# Shaping a minibinder against a Vibrio adhesin

The target is the trimeric autotransporter adhesin YadA-like C-terminal membrane anchor domain-containing protein from Vibrio breoganii.

Target sequence: MENKANLERQDVQVKANARAANANSQGVTENANHSLENRAMVERNEATLAEHKHTLDAHTQTLRNQQKQVANANDHATHAEAMAQQNRAMVEQNSEKVAQNSADLQDLREDFEQMAKNVDGAYAESAAFAGLVDPYGVGKFAVTAAVGYHGDAQAVAVGVGERFTENFTAKLGGAYDTATESMSAYAGVGYEF

Starting binder: NNLSKSERKELKRQAKRKERKRKRYKKQKPRAKAQHEAIMAILRALLALAPGDPKAQGGILKMMEIATDVHEAYIKFLEKKIA

The predicted pose of the binder on its target:
């Protein structure tokens, strides 16, 4: 009775140990599988971190290049503004020179117009002198008058003269013109052989 | 100072034109005097060449009187224009 009871307890214990050994073996296999999965995940994560490092380095380089581009653009803007200020100063100087040249051209036009009037007046006076009549009567004192025209100018001439002998005449005259408001004069003598 | 820059320039131009006109009349005055002196010199020479002819002397003296009267009137005209 005692030996049979001991063999039955040992059999139950051997089967319990066999089930525990089998459960531990399954547990070791599951842990081994989980370790392989964890290793694969770590390897994927390391590859991802290396790729992120390359991307971050590329972005850092891009940012440094962009900083240089912004600095260069600011320098160009500063130089462009300085050039614009110089251009405004040059435009103002040129505007003053143009105004001065315009005033000088008007002065020259006025001087030319006055010169044209002087020429017209001189010709009108000359025409008036040419219209004066010589004295014909011996011993008679003569007063003569004439008018002359040239362009817009008008002139009046007055002359006095005398034929002193059949051979000898003297005359004297003056003219005034409306263009210059000035006077010219002549004196002349003649002798006939 | 109440005038613009362009208004001040126009006033300077007007003053310049007025002075040019006065300069023209100022130049005419000594020329007229020199011309009158030359005419009177000719008439005095003619008077010296006609001794013993009262009618010729009278005519020359009349010419001298007329030339002097016209000259004096013209000088007064110029002086008015210069003033």
């Amino acid at each position: 009775m005692e030996n049979k009871a001991n063999l039955e307890r040992q059999d139950v214990q051997v089967k319990a140990n066999a089930r525990a050994a089998n459960a531990n073996s399954q547990g070791v296999t599951e842990n081994a599988n989980h370790s392989l999965e964890n290793r694969a995940m770590v390897e994927r994560n390391e590859a991802t971190l290396a790729e992120h490092k390359h991307t971050l380095d590329a972005h850092t380089q891009t940012l440094r290049n962009q900083q240089k581009q912004v600095a260069n653009a600011n320098d160009h803007a500063t130089h462009a503004e300085a050039m614009a200020q110089q251009n405004r100063a040059m435009v103002e100087q040129n505007s003053e020179k143009v105004a001065q040249n315009s005033a000088d051209l008007q002065d020259l036009r006025e001087d030319f117009e006055q010169m044209a009037k002087n020429v017209d007046g001189a010709y009108a006076e000359s025409a008036a002198f040419a219209g004066l009549v010589d004295p014909y009567g011996v011993g008679k004192f003569a007063v003569t008058a004439a008018v002359g025209y040239h362009g817009d100018a008008q002139a009046v001439a007055v002359g006095v003269g005398e034929r002193f002998t059949e051979n000898f005449t003297a005359k004297l005259g003056g003219a005034y013109d409306t263009a210059t408001e000035s006077m010219s004069a002549y004196a002349g003598v003649g002798y006939e052989f | 100072n109440n005038l613009s820059k362009s208004e001040r320039k126009e006033l300077k131009r007007q003053a310049k034109r007025k002075e040019r006109k006065r300069k023209r009349y100022k130049k005419q005055k000594p020329r007229a005097k020199a011309q009158h002196e030359a005419i009177m010199a000719i008439l005095r020479a003619l008077l010296a060449l006609a001794p013993g002819d009262p009618k010729a002397q009278g005519g020359i003296l009349k010419m001298m009187e007329i030339a002097t009267d016209v000259h004096e009137a013209y000088i007064k005209f110029l002086e008015k224009k210069i003033a």

Every structure and outcome here comes from computer predictions of the interface, and none from measurement.

## Along the binder's two helices

The first mutation is K55H, in the binder's second helix. The starting design has no reliably placed complex, so its residues have no known target partners. Upon K55H, the complex is predicted to form about as readily, and the starting design stays. H55 lies against target G139 and E162, hydrogen bonding to the backbone of G139 and to E162, but this apparently adds little on its own.

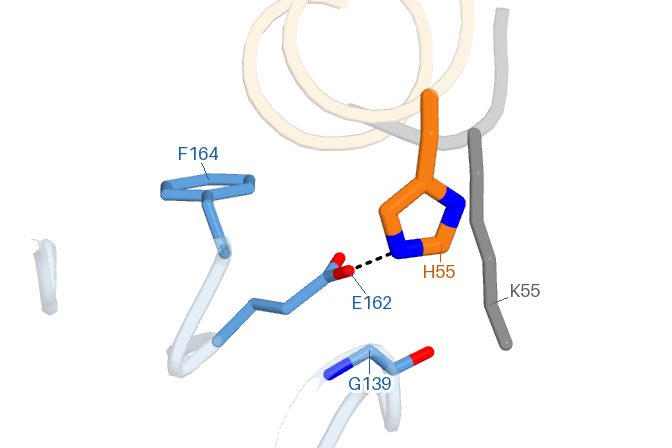
Binder K55H near target G139, E162 and F164, with the old side chain gray, the new one orange and target residues blue. Each close-up shows one of several predicted models, with close polar atoms joined by dashes; the description keeps to bonds found in a majority of the models.

The next variant combines R24K in the first helix with K55L, Y74E and F77K in the second. It shows reduced predicted binding. Trading two aromatic rings for charges may remove useful packing surface, but with no trustworthy pose, the cause is open.

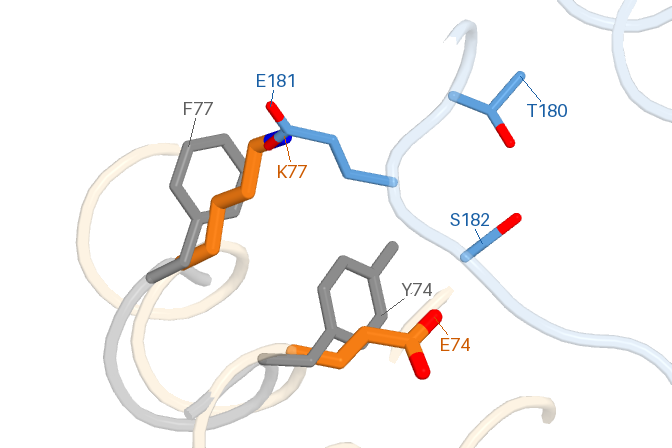
Y74E and F77K near target T180, E181 and S182, with the old binder laid onto the new pose.

M63K replaces a flexible, nonpolar side chain in the second helix with a charged one. Predicted affinity decreases. The binder's placement remains uncertain, so contacts offer no explanation.

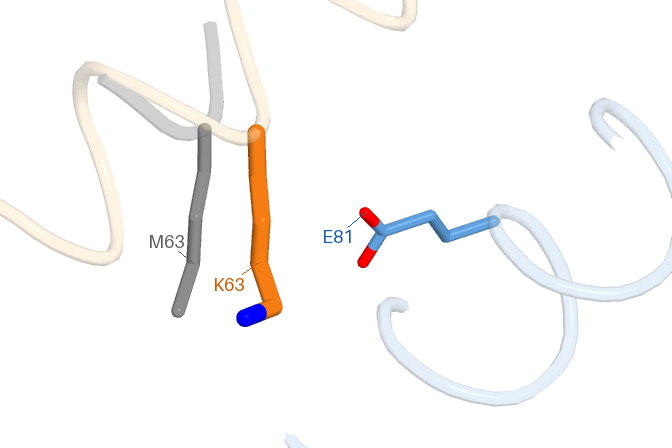
M63K near target E81, with the old binder laid onto the new pose.

Y74A trims a tyrosine to a methyl group. The complex is predicted to form less readily, again without a settled pose. Both variants that remove this tyrosine have lost ground, suggesting that it offers something useful.

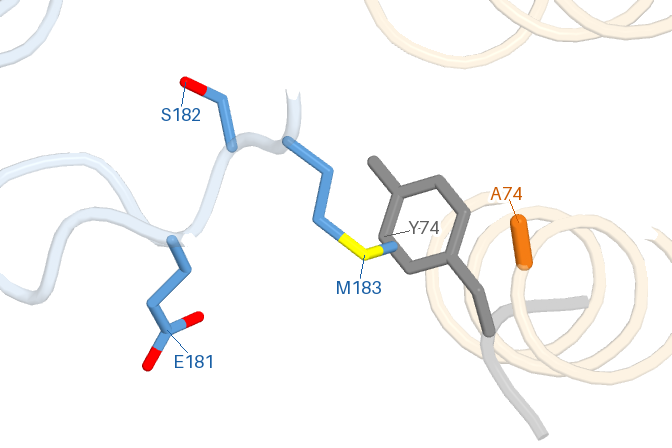
Y74A near target E181, S182 and M183.

Q28Y puts an aromatic ring in place of a first-helix glutamine, likewise with no known partner. This variant shows greatly improved predicted binding and becomes the best design so far. The binder now has a defined position, with Y28 resting against target S182 and hydrogen bonding to the backbone of T180. A broad ring with a polar tip plausibly suits this small, polar patch.

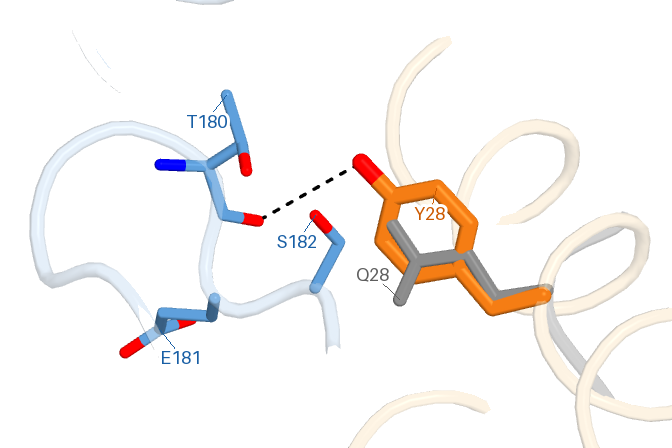
Q28Y near target T180, E181 and S182.

## Facing the target's strands

L46A shortens a first-helix leucine that touches target V189. Predicted affinity increases, and the mutation is kept. Alanine still reaches V189, while binder L43, I60 and M63 gain contacts with target A187, F168 and K171, respectively. Binder I66 loses target F141. The smaller side chain probably lets both helices settle more comfortably against the strands.

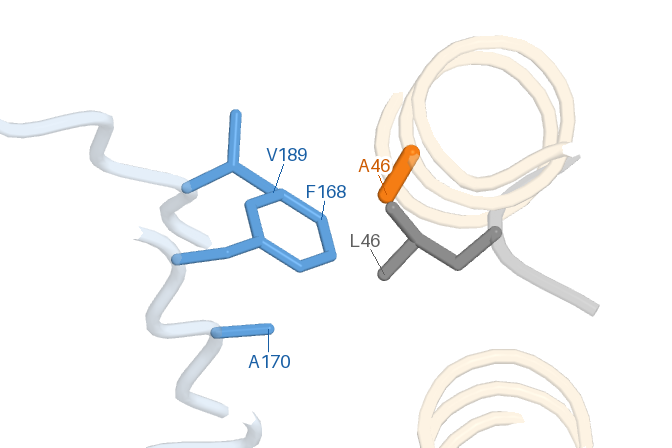
L46A near target F168, A170 and V189.

A67G removes a second-helix methyl group that sits against target L172. The complex is predicted to form about as readily, so A67 stays. Glycine only grazes L172, and nearby contacts reshuffle: binder L43 picks up L172, for example, while binder I66 trades it for target F141. The gains and losses seem to cancel.

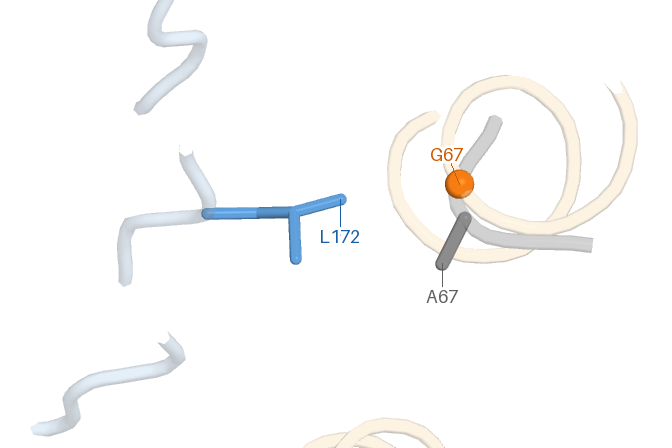
A67G beside target L172.

R24K, Y74H and F77V come together next. Binder R24 leans on target Q114, and F77 on target E181. Binder Y74 lies against target M183 and hydrogen bonds to the backbone of E181 and M183. The variant shows sharply reduced predicted binding and can no longer be placed reliably. Shrinking both aromatics probably weakens the hold on this strand, though R24K could also contribute.

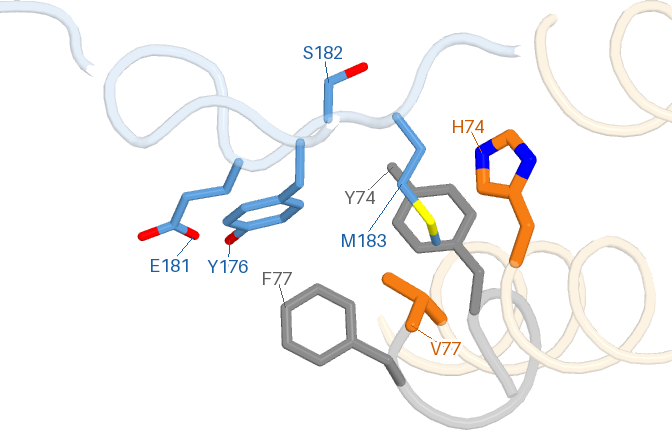
Y74H and F77V near target Y176, E181, S182 and M183.

Y25R, I42E, L43G and A46K all alter the first helix. Binder Y25 hydrogen bonds to target E181, I42 and L43 touch target A187, and A46 meets target V189. Predicted affinity falls steeply, and the defined pose disappears. No single mutation can be blamed, but putting charges against a nonpolar surface while deleting a leucine side chain is likely costly.

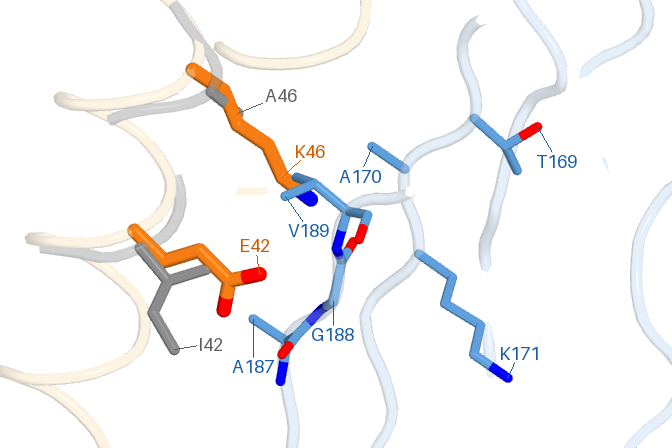
I42E and A46K near target T169 to K171 and A187 to V189, with the variant laid onto the earlier design's pose.

## Around target F141, E162 and F164

K62R changes a second-helix lysine that lies along target F141. The complex is predicted to form just about as readily, and K62 stays. Arginine makes the same contact, presumably because either long side chain can rest against the ring.

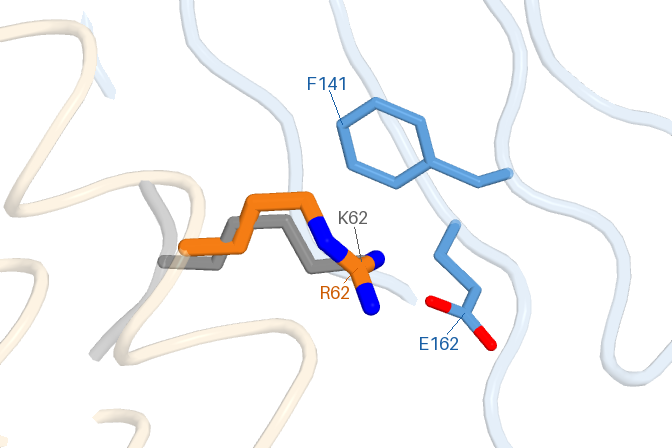
K62R near target F141 and E162.

Another variant combines K55Q, A56L, G59H and K81R. Binder K55 forms a salt bridge with target E162 and hydrogen bonds to the backbone of target G139. Binder A56 nestles against target F164 and F168, G59 skims target E162 and F164, and K81 pairs with target E181. Predicted binding is greatly reduced.

H59 gains a hydrogen bond to E162 and R81 keeps its salt bridge, but Q55 finds no lasting partner. L56 loses F168, as does binder I60. The larger residues at 56 and 59 may prop the helix away from the target, although their effects cannot be separated from the loss at 55.

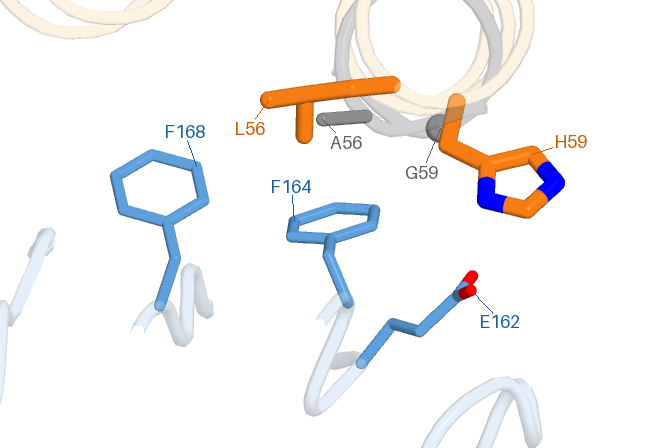
A56L and G59H near target E162, F164 and F168.

## Target T180, E181 and the wider interface

Y28F, A46D and A56I change three contact points. Binder Y28 touches target S182 and bonds to the T180 backbone, A46 meets target V189, and A56 meets target F164 and F168. Predicted affinity decreases sharply. The new residues keep their packing partners, but F28 has no hydroxyl for the hydrogen bond. Binder K55 also loses target G139, and binder I60 loses F168. The missing hydroxyl, a charge against V189 and extra bulk at 56 could each play a part.

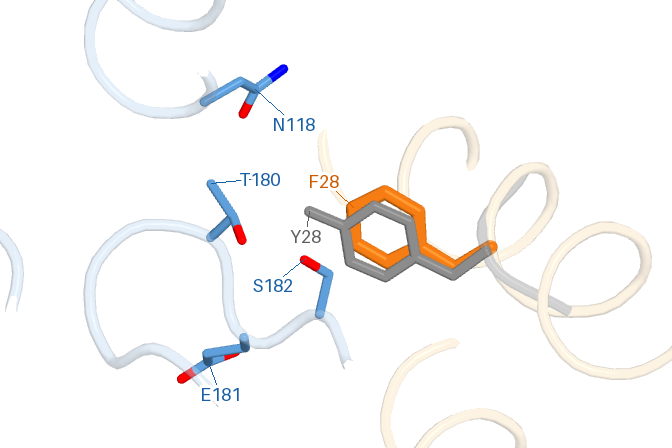
Y28F near target N118, T180, E181 and S182.

Y25W enlarges the binder ring that hydrogen bonds to target E181. The complex is predicted to form less readily. W25 only brushes target T180 and E181, binder Y28 loses its bond to T180, and binder M63 loses target K171. A new salt bridge from binder R17 to target E110 does not compensate. Tryptophan may simply fit this spot poorly.

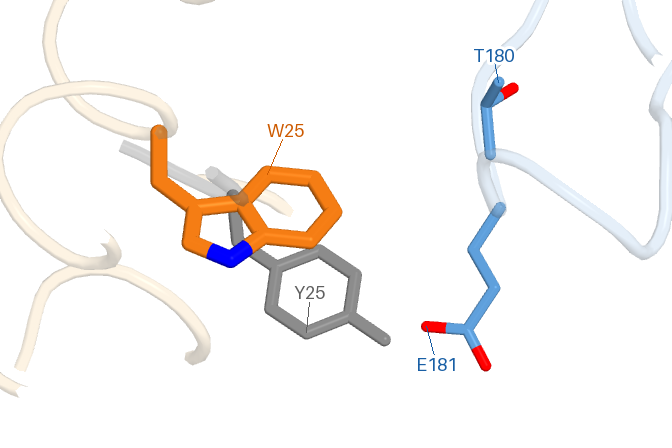
Y25W near target T180 and E181.

K16R, Y25F, K55H and G59T span both helices. Binder K16 pairs with target D107, Y25 bonds to target E181, K55 engages target G139 and E162, and G59 lightly contacts target E162 and F164. The variant shows improved predicted binding and becomes the best design so far.

R16 keeps the salt bridge, and F25 rests against E181. H55 and T59 both hydrogen bond to E162, with T59 also touching target F141 and F164. Threonine plausibly fills space that glycine left empty, though no variant isolates it. The gain comes despite the loss of hydrogen bonds from binder positions 25 and 28, so neither bond appears indispensable.

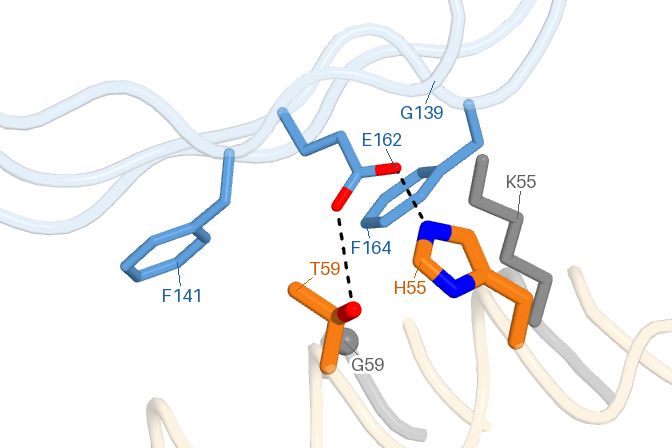
K55H and G59T near target G139, F141, E162 and F164.

## The binder's first helix and its neighbors

E37K reverses the charge of a first-helix residue with no persistent target contact. Predicted affinity is roughly maintained, and E37 stays. Lysine finds no partner either, which probably explains why the charge matters so little.

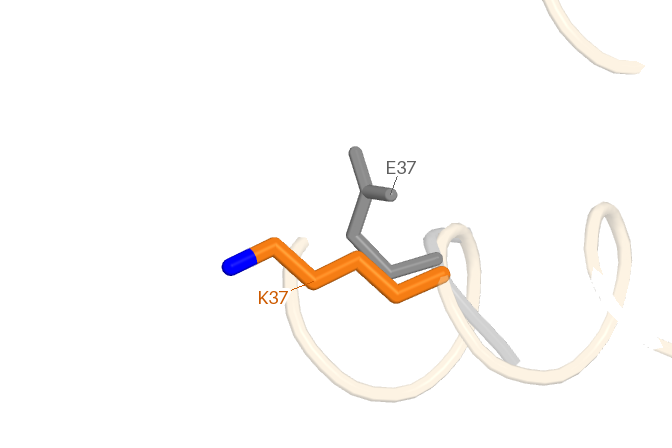
E37K, with no target residue close enough to draw.

I39A, I42T and A67G all shrink side chains. Binder I39 covers target A185, Y186 and A187, I42 touches target A187 and G188, and A67 meets target L172. The complex is predicted to form more readily, and all three mutations are kept.

T42 retains both partners, while A39 and G67 make only glancing contacts. Binder M40 and L43 now reach L172 as binder M63 leaves it, and Y28 regains its bond to target T180. Less bulk may allow a closer fit. A67G alone made little difference earlier, which points tentatively to the first-helix changes or to the combination.

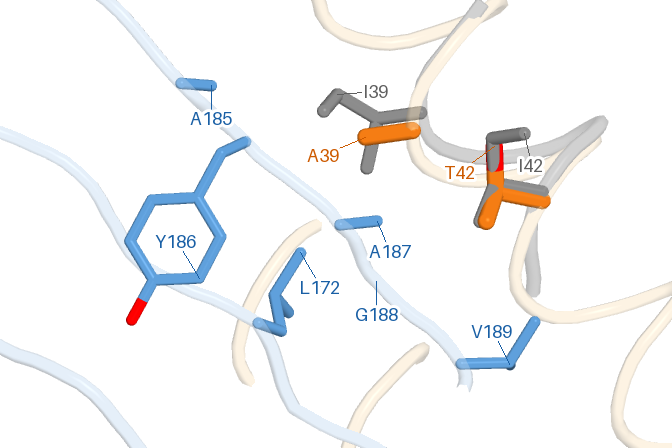
I42T and I39A near target L172 and A185 to V189.

## What this target wants from a binder

The best design overall carries K16R, Y25F, Q28Y, I39A, I42T, L46A, K55H, G59T and A67G. It has a confidently modelled interface and far better predicted binding than the start.

Final binder: NNLSKSERKELKRQARRKERKRKRFKKYKPRAKAQHEAAMATLRAALALAPGDPHAQGTILKMMEIGTDVHEAYIKFLEKKIA

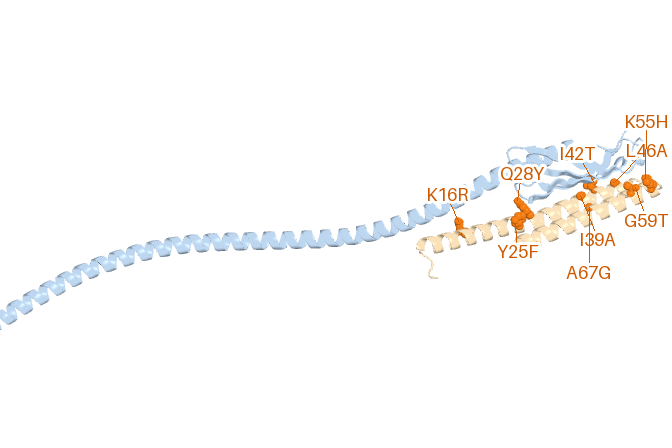
The whole final complex, with the target pale blue, the binder pale orange and side chains that differ from the start as orange spheres.

The predictions favor aromatic rings along target T180 to M183. Binder Y28 has the clearest support, joined by Y74, whose hydroxyl can bond to the backbone, and by F25 and F77 against target E181. Positive charges complement the acidic sites: binder R16 pairs with target D107, R20 with D107, E110 and D111, and K81 with E181.

Against the target's strands, the predictions favor compact, uncharged residues at binder positions 39, 42, 46 and 56. Longer nonpolar side chains, binder M40, L43, I60 and M63, supply the packing around them. Binder H55 and T59 offer modestly sized polar groups beside target E162.

The single mutations to avoid are M63K, Y74A, Y25W and a return to leucine at binder position 46. With less certainty, because they come only in combinations, the predictions also disfavor charges at binder positions 42 and 46, bulk at 56 and loss of the ring at 77.